# Design review of a minibinder against the AbiEi antitoxin C-terminal domain-containing protein

The target was the AbiEi antitoxin C-terminal domain-containing protein from Campylobacterales.

Target sequence: MSLISEKIKHLRSYKVYDYSLFDKENKIAAETYISRASKKGEIIKIGKGKFYKRASNKQNSSIPTFINHPIDKVALKHNKISPSKYPIFRKLFWSNKSSSISLDNYIGVVLSKDNPSYLPYLRELFGDRKIYEIYLNHFYQKNRRLSLIEEFLEI

Starting binder sequence: LTGELTPEEEAEAERLERESLARIEAARRAGDLERARELKREYNRQLIDLHARFYRAARERAQ

The two are predicted to dock like this:
């Protein structure tokens, strides 16, 4: 196992790192390794030389979860949801007449409200893994940091 | 029915909000911005815990 591979193995899941993690002489090899891991879905590159490691089904996950079995398996499987499906969130989509939108967009809109009362429902309906990924990919990446969401996810 | 609170639950959430925002605003008017931020974090944590409880209660009623 390479020195790069061993270092990546011990990284926390869903924590953002950059290439300063690696020595100067190893950075090209690290970029190659990260690109390969990204193609496998083990690492997510979020731009500007930054990346995070996805949780596996192993004990290396650092995600605290309230529920391990999300209720809306269909929405998770298809990455689609009706904007009117859940009454608690329906008013957030009052101007959207679509019968279906991407689940990523749906959760992103809810997170964008920066409202602590919504967060337990998102956790219960979709699970923390999905919330982590939407936040890191669509807020953190764009320097739209939401301290409430980061505290909730323990980032 | 995960989207609806009972009237008692709504009153509980409204009471928490009113009391918490009043304390935060008082700290801001006093110029104690560090305390205001601490009170905001406490309010957010309490609201998260409250709605987690509401969700569990709603699930139990539906069983």
């Amino acid at each position: 196992m390479s020195l790069i591979s061993e270092k990546i193995k011990h990284l926390r899941s869903y924590k953002v790192y950059d290439y300063s993690l690696f020595d100067k002489e190893n950075k090209i090899a690290a970029e190659t390794y990260i690109s390969r891991a990204s193609k496998k879905g083990e690492i997510i590159k979020i731009g500007k030389g930054k990346f995070y490691k996805r949780a596996s089904n192993k004990q290396n996950s650092s995600i605290p979860t309230f529920i391990n079995h999300p209720i809306d398996k269909v929405a998770l499987k298809h990455n689609k949801i009706s904007p009117s499906k859940y009454p608690i969130f329906r008013k957030l989509f009052w101007s959207n007449k679509s019968s279906s939108i991407s689940l990523d967009n749906y959760i992103g809109v809810v997170l964008s409200k920066d409202n602590p009362s919504y967060l337990p429902y998102l956790r219960e309906l979709f699970g923390d893994r999905k919330i982590y990924e939407i936040y890191l990919n669509h807020f953190y990446q764009k320097n739209r940091r939401l301290s409430l969401i980061e505290e909730f996810l323990e980032i | 029915l995960t989207g609806e609170l009972t009237p008692e639950e709504e009153a509980e959430a409204e009471r928490l909000e009113r009391e918490s925002l009043a304390r935060i605003e008082a700290a801001r008017r006093a110029g104690d911005l560090e305390r205001a931020r601490e009170l905001k974090r406490e309010y957010n944590r309490q609201l998260i815990d409250l709605h987690a409880r509401f969700y569990r209660a709603a699930r139990e009623r539906a069983q």

All structures and changes in binding described here were predicted by computation, and none was measured.

## The target-facing side of the second helix

Step 1 replaced H with M at position 51, in the binder's second helix, and was computed to be strongly unfavorable. The histidine had rested against target S117 and Y121 and formed a hydrogen bond with Y121. With methionine, the binder could not be placed reliably on the target. A flexible thioether is a poor substitute for a flat ring that can donate and accept hydrogen bonds, so losing the polar link was a plausible cause. The starting design remained the template, meaning the best design so far, on which the next step was built.

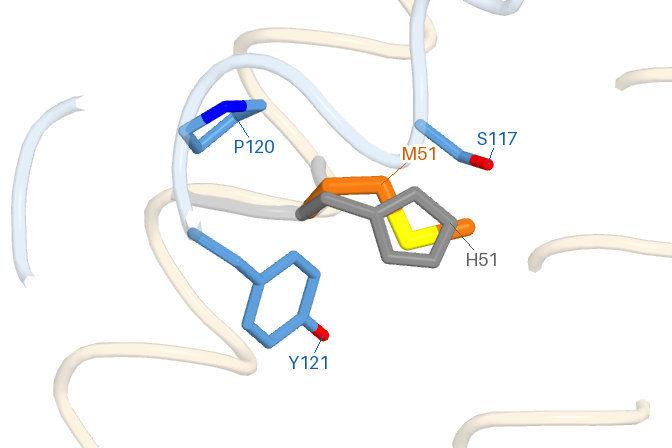
H to M at position 51, overlaid on the template's pose, with the old side chain in gray, the new one in orange and target S117, P120 and Y121 in blue. Dashes in these pictures mark polar contacts in a single prediction; only those that persist from model to model count as bonds in the text.

Step 2 combined G to V at position 3, N to W at position 44 and H to I at position 51, and the result was far inferior by the score. In the template, binder G3 lay in a loop that grazed target P87 and I88, while binder N44 sat on the second helix against target P116 and L148. The variant had no dependable binding geometry and was dropped. Tryptophan may have crowded its site, and isoleucine could not supply the histidine's hydrogen bond, but this step did not separate the effects.

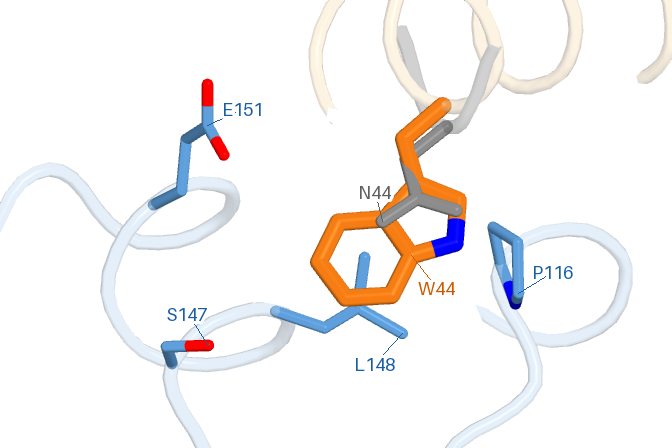
N to W at position 44, superimposed on the template's pose, with target P116, S147, L148 and E151.

Y to R at position 55, in step 3, was computed to be highly unfavorable. The tyrosine, one helical turn beyond binder H51, had lain against target Y121 and E124. Arginine could in principle pair with that glutamate, yet no convincing complex emerged. The site probably gained more from a broad ring surface than from a complementary charge.

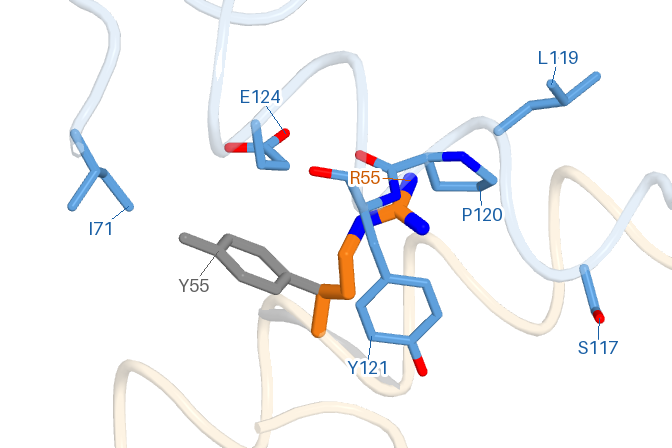
Y to R at position 55, laid over the template's pose, near target I71, P120, Y121 and E124.

Step 4 made H to I at position 51 alone, which was far inferior to the template by the score. Where histidine had engaged target S117 and Y121, the prediction no longer settled on a binding mode. Methionine and isoleucine had now both failed here, suggesting that hydrophobic bulk could not stand in for a hydrogen-bonding ring. This replacement could also have been enough to cause the loss in step 2, leaving the other changes in that step unjudged.

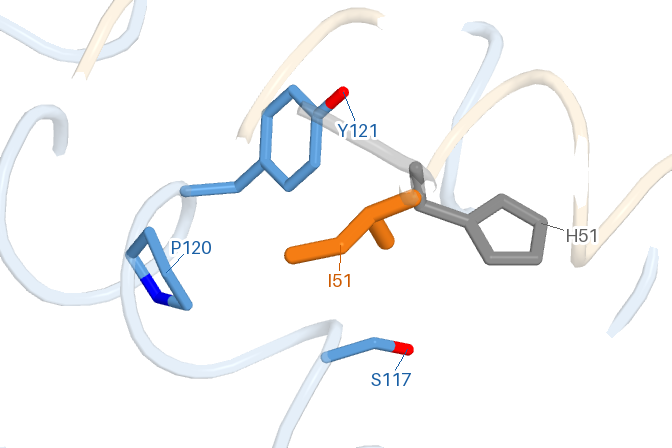
H to I at position 51, beside target S117, P120 and Y121.

In step 5, L to V at position 47 was computed to be strongly favorable. Leucine had contacted target P116 from the second helix, and valine kept that contact while also meeting target S117. A shorter side chain thus touched more of the target. A likely reading was that compact valine let the helix sit closer to the proline and serine, whose small side chains offer little depth for a longer residue. This variant became the template.

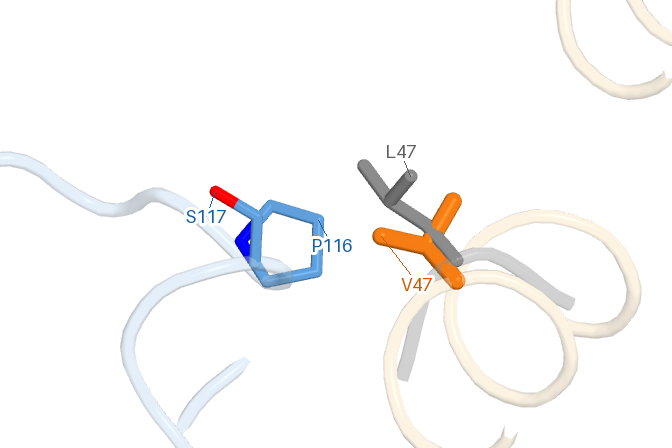
L to V at position 47, with target P116 and S117.

Step 6 brought together V to F at position 47, I to Y at position 48 and F to D at position 54, and by the score it was greatly inferior. Binder V47 had fitted against target P116 and S117, binder I48 against target P116, P120 and F152, and binder F54 had just reached target Y121. No trustworthy placement was found afterward. The new aromatic rings may have overfilled the space around the prolines, and aspartate put a charge where a nonpolar ring had been. The blame could not be divided, and none of these replacements was kept.

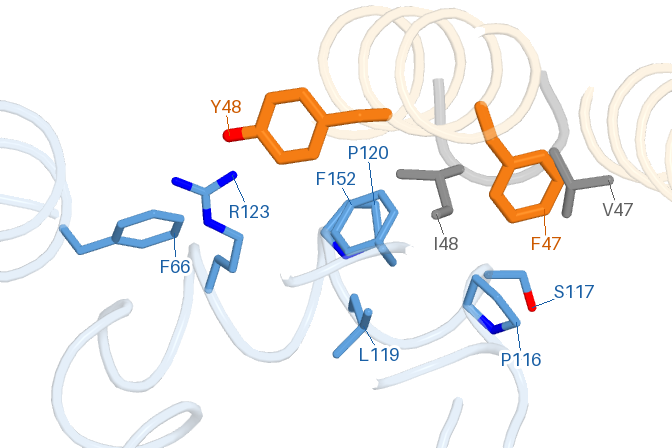
I to Y at position 48 and V to F at position 47, among target residues including P116, S117, P120 and F152.

## The N-terminal loop and the central helix contacts

G to L at position 3 was step 7, and it was superior by the score. Glycine, with no side chain, had made only glancing contact with target P87 and I88. Leucine reached from the loop to target Y121, the same tyrosine engaged by binder H51 and Y55. Covering more of that ring with a nonpolar side chain probably explained the gain. The template now carried both L3 and V47.

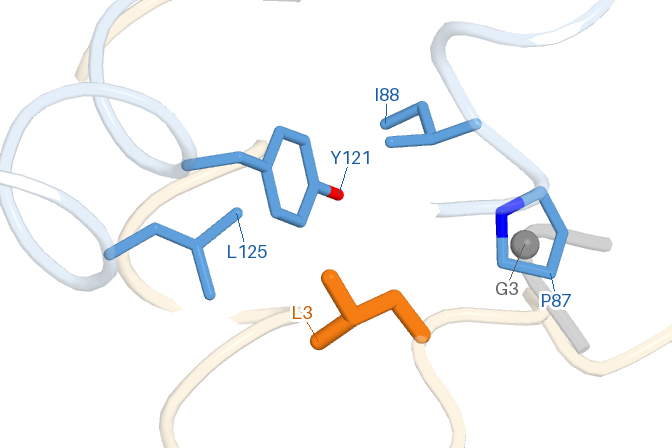
G to L at position 3, with target P87, I88, Y121 and L125.

Step 8, V to Y at position 47, was computed to be very unfavorable. The valine's fit against target P116 and S117 gave way to a complex too uncertain to interpret. Since valine had also outperformed leucine, the simplest inference was that this position had little room, and that a large ring held the helix away from the target.

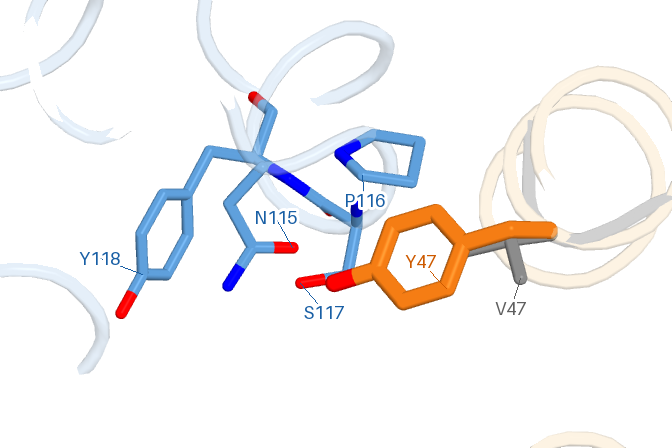
V to Y at position 47, overlaid on the template's pose, with target N115, P116, S117 and Y118.

With H to W at position 51, step 9 produced a design far inferior by the score. In the current template, histidine touched target S117, P120 and Y121 and retained its hydrogen bond to Y121. Tryptophan still met S117 and P120, but the binder adopted a different pose, and the residue lost both its packing and its bond with Y121. Although tryptophan has a ring NH, it was apparently too large to present it in the same place.

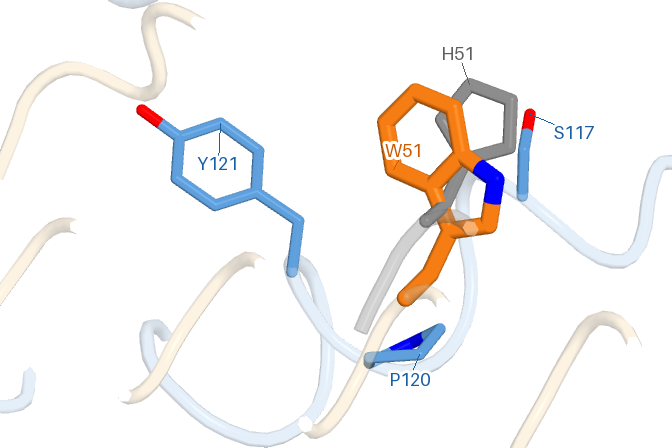
H to W at position 51, shown with target S117, P120 and Y121.

Step 10 repeated H to I at position 51, now on the template containing L3 and V47, and was again computed to be strongly unfavorable. The histidine's contacts with target S117, P120 and Y121 had no reliable counterpart in the variant, whose placement was uncertain. Improved packing elsewhere had evidently not made the histidine dispensable.

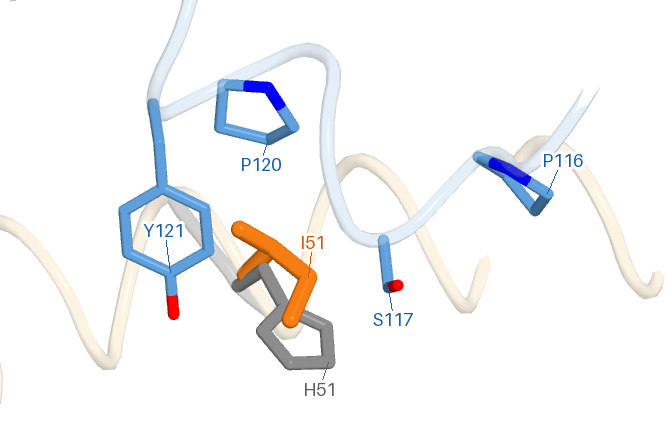
H to I at position 51, superimposed on the template's pose, near target P116, S117, P120 and Y121.

## The flanks of the helix contact and the adjoining loop

Step 11 changed N to Y at position 44 and was much inferior by the score. Asparagine had been tucked against target P116 and L148, whereas the tyrosine variant found no well-defined position on the target. Those nonpolar neighbors might seem to suit a ring, but the result suggested a space better matched to a short side chain.

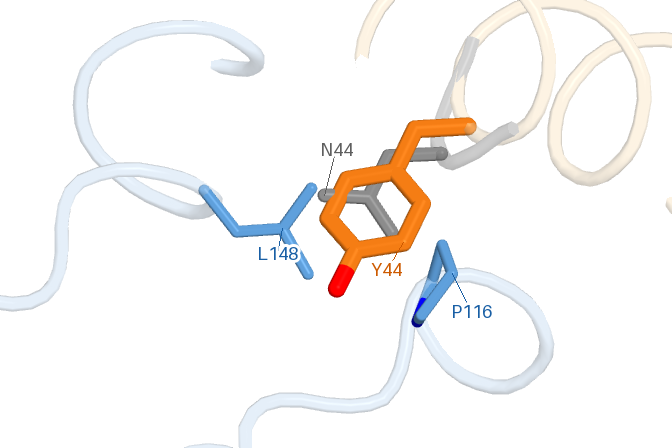
N to Y at position 44, next to target P116 and L148.

Step 12 joined R to Y at position 41, R to Q at position 45 and Y to P at position 55, a set computed to be highly unfavorable. Along the second helix, R41 had brushed target E151, R45 had lacked a consistent partner, and Y55 had leaned on target Y121 and E124. The variant yielded no credible arrangement. Proline was a natural suspect, because it removed the aromatic ring and lacks the backbone NH that a helix uses for hydrogen bonding. Losing the arginines could also have contributed.

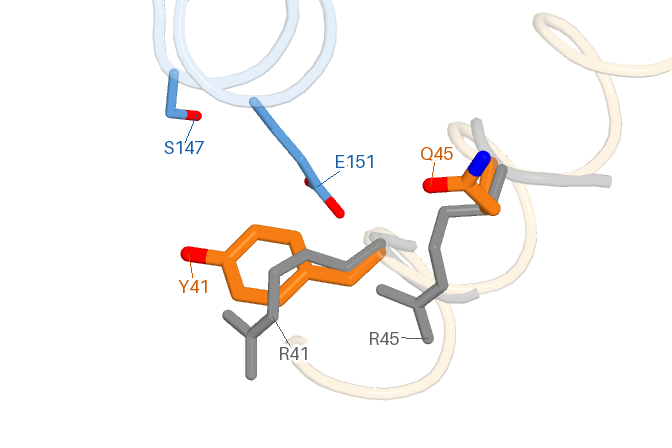
R to Y at position 41 and R to Q at position 45, laid over the template's pose, with target S147 and E151.

By the score, L to Y at position 5 in step 13 was far inferior to the template. This loop leucine had only skimmed target Y121, yet its replacement left the binder's location in doubt. So light a contact did not explain so large a loss. The leucine may have helped to hold the loop in shape.

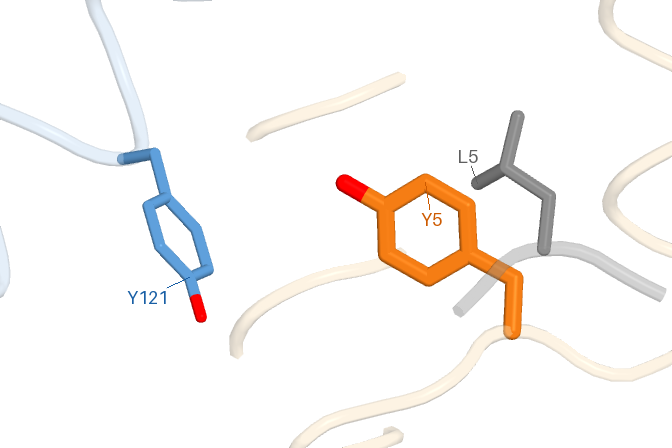
L to Y at position 5, with target Y121.

In step 14, R to Y at position 45 was computed to be strongly unfavorable. Arginine had made no persistent contact with the target, and tyrosine gained a faint one with target E151, so direct contacts did not account for the outcome. Arginine might have supported the helix or offered longer-range attraction to the glutamate, though neither role was demonstrated.

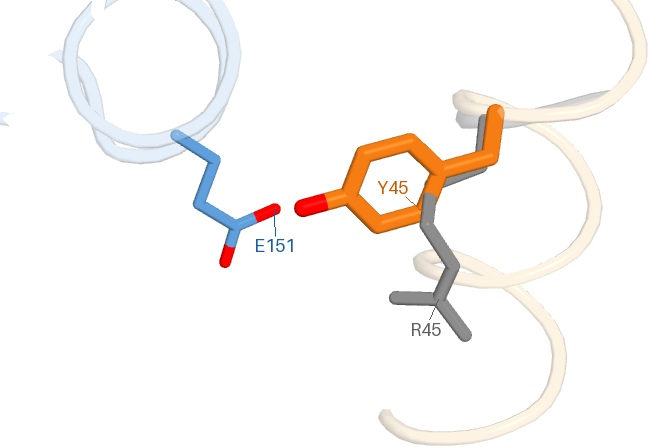
R to Y at position 45, near target E151.

Step 15 introduced Y to Q at position 55 and proved greatly inferior by the score. Without the ring that had lain against target Y121 and E124, the complex could not be modelled with confidence. Glutamine, like arginine before it, offered hydrogen-bonding groups on a flexible chain. The failure of both pointed to aromatic packing as the tyrosine's main contribution.

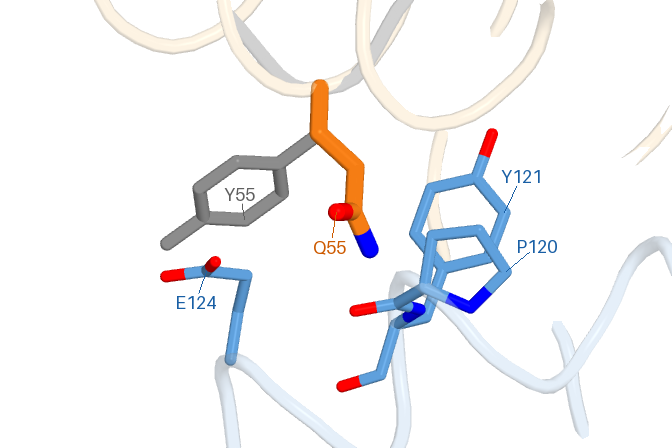
Y to Q at position 55, overlaid on the template's pose, with target P120, Y121 and E124.

L to G at position 5, in step 16, was computed to be very unfavorable. The leucine's marginal contact with target Y121 disappeared, and glycine formed no lasting contact in its place. That difference again seemed too small to explain the result. As both a larger ring and removal of the side chain had done badly, leucine plausibly had a packing role within the binder, and glycine may also have loosened the loop.

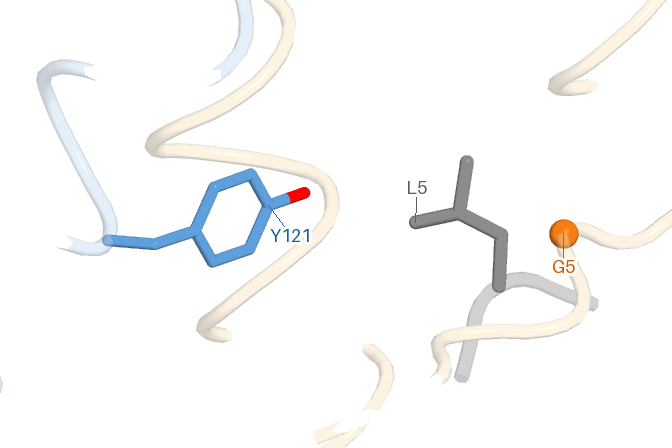
L to G at position 5, beside target Y121.

Step 17 made the replacement N to L at position 44, which was far inferior by the score. Leucine looked chemically compatible with the asparagine's neighbors, target P116 and L148, but no secure binding mode was predicted. Its somewhat greater bulk, or the loss of the flat polar amide, may have spoiled the fit.

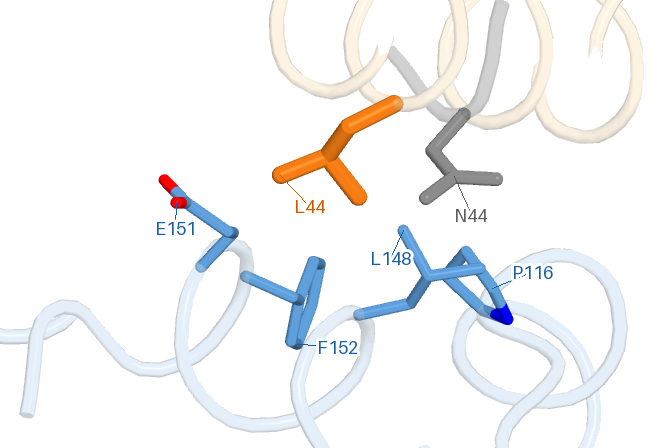
N to L at position 44, with target P116, L148, E151 and F152.

N to E at position 44 followed in step 18 and was computed to be highly unfavorable. The variant could not be positioned with any certainty. Glutamate would have brought a longer, charged side chain against target P116 and L148, close to the like charge of target E151. Charge could not explain the tyrosine and leucine results, however. Every replacement tried here was larger than asparagine, which made limited space the most consistent inference.

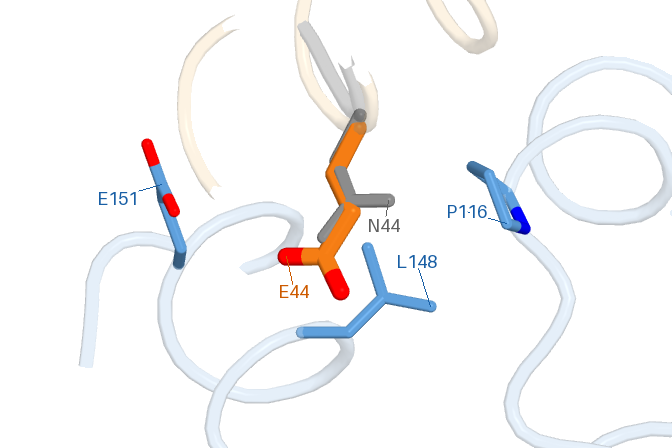
N to E at position 44, superimposed on the template's pose, near target P116, L148 and E151.

Step 19 combined L to Q at position 21, L to H at position 33 and Y to F at position 55, and the design was superior by the score. Binder positions 21, in the first helix, and 33, in the second, had no sustained contact with the target before or after. Phenylalanine preserved the tyrosine's contacts with target Y121 and E124 and added target I71. Removing the hydroxyl may have made the ring a better neighbor for that nonpolar residue. No variant isolated this replacement, so the gain belonged to the set, and all three were kept.

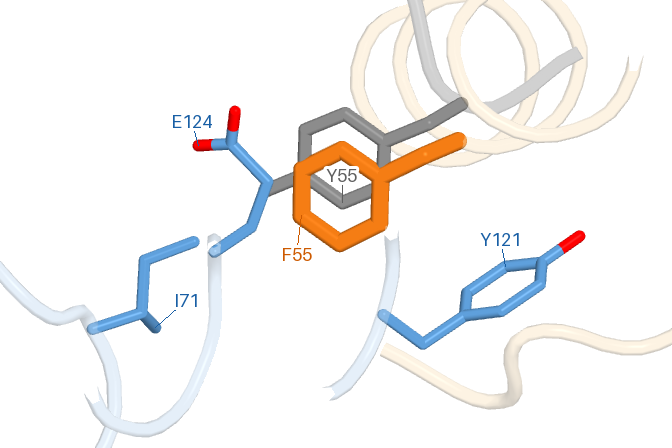
Y to F at position 55, with target I71, Y121 and E124.

## The interface as a whole

The design from step 19 was the best overall and was far superior to the starting binder by the score. It differed from the start in carrying L3, Q21, H33, V47 and F55, and its interface was predicted with confidence.

Final binder sequence: LTLELTPEEEAEAERLERESQARIEAARRAGDHERARELKREYNRQVIDLHARFFRAARERAQ

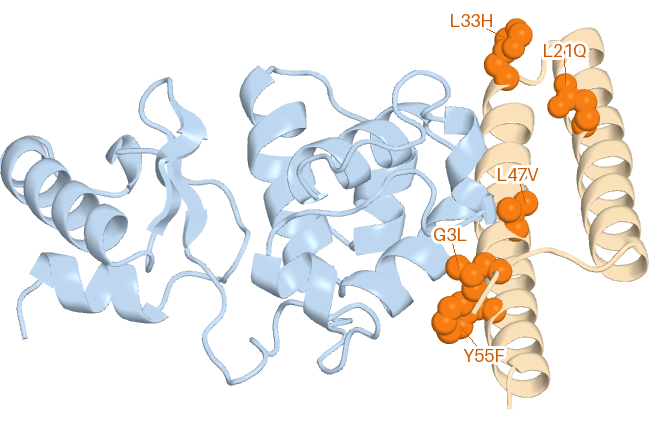
The whole final complex, with the target in pale blue, the binder in pale orange and the side chains that differ from the start as orange spheres.

The predictions favored a helix fitted closely against target P116, S117, P120 and Y121. At binder position 51 they preferred histidine, which packed there while hydrogen-bonding to target Y121. Near target P116 they favored compact side chains, asparagine at position 44 and valine at position 47. Binder I48 covered target P116, P120 and F152, and binder A52 met target P120, although neither was tested alone. Position 55 did best with an aromatic ring, and the phenylalanine in the best design spanned target I71, Y121 and E124.

Around that core, the predictions favored leucine over glycine at binder position 3, where it lay against target Y86, I88 and Y121 in the final model. Binder E4 against target P87 and binder R41 against target E151 completed the edges. Keeping binder L5 and R45 was also favored, despite their slight or absent contact with the target.

For predicted binding, the changes to avoid were larger side chains at positions 44 and 47, hydrophobic or oversized substitutes for H51, and flexible polar residues at position 55. In the models, this target favored close packing by modest side chains around its P116, with a hydrogen-bonding histidine and nonpolar cover at its Y121.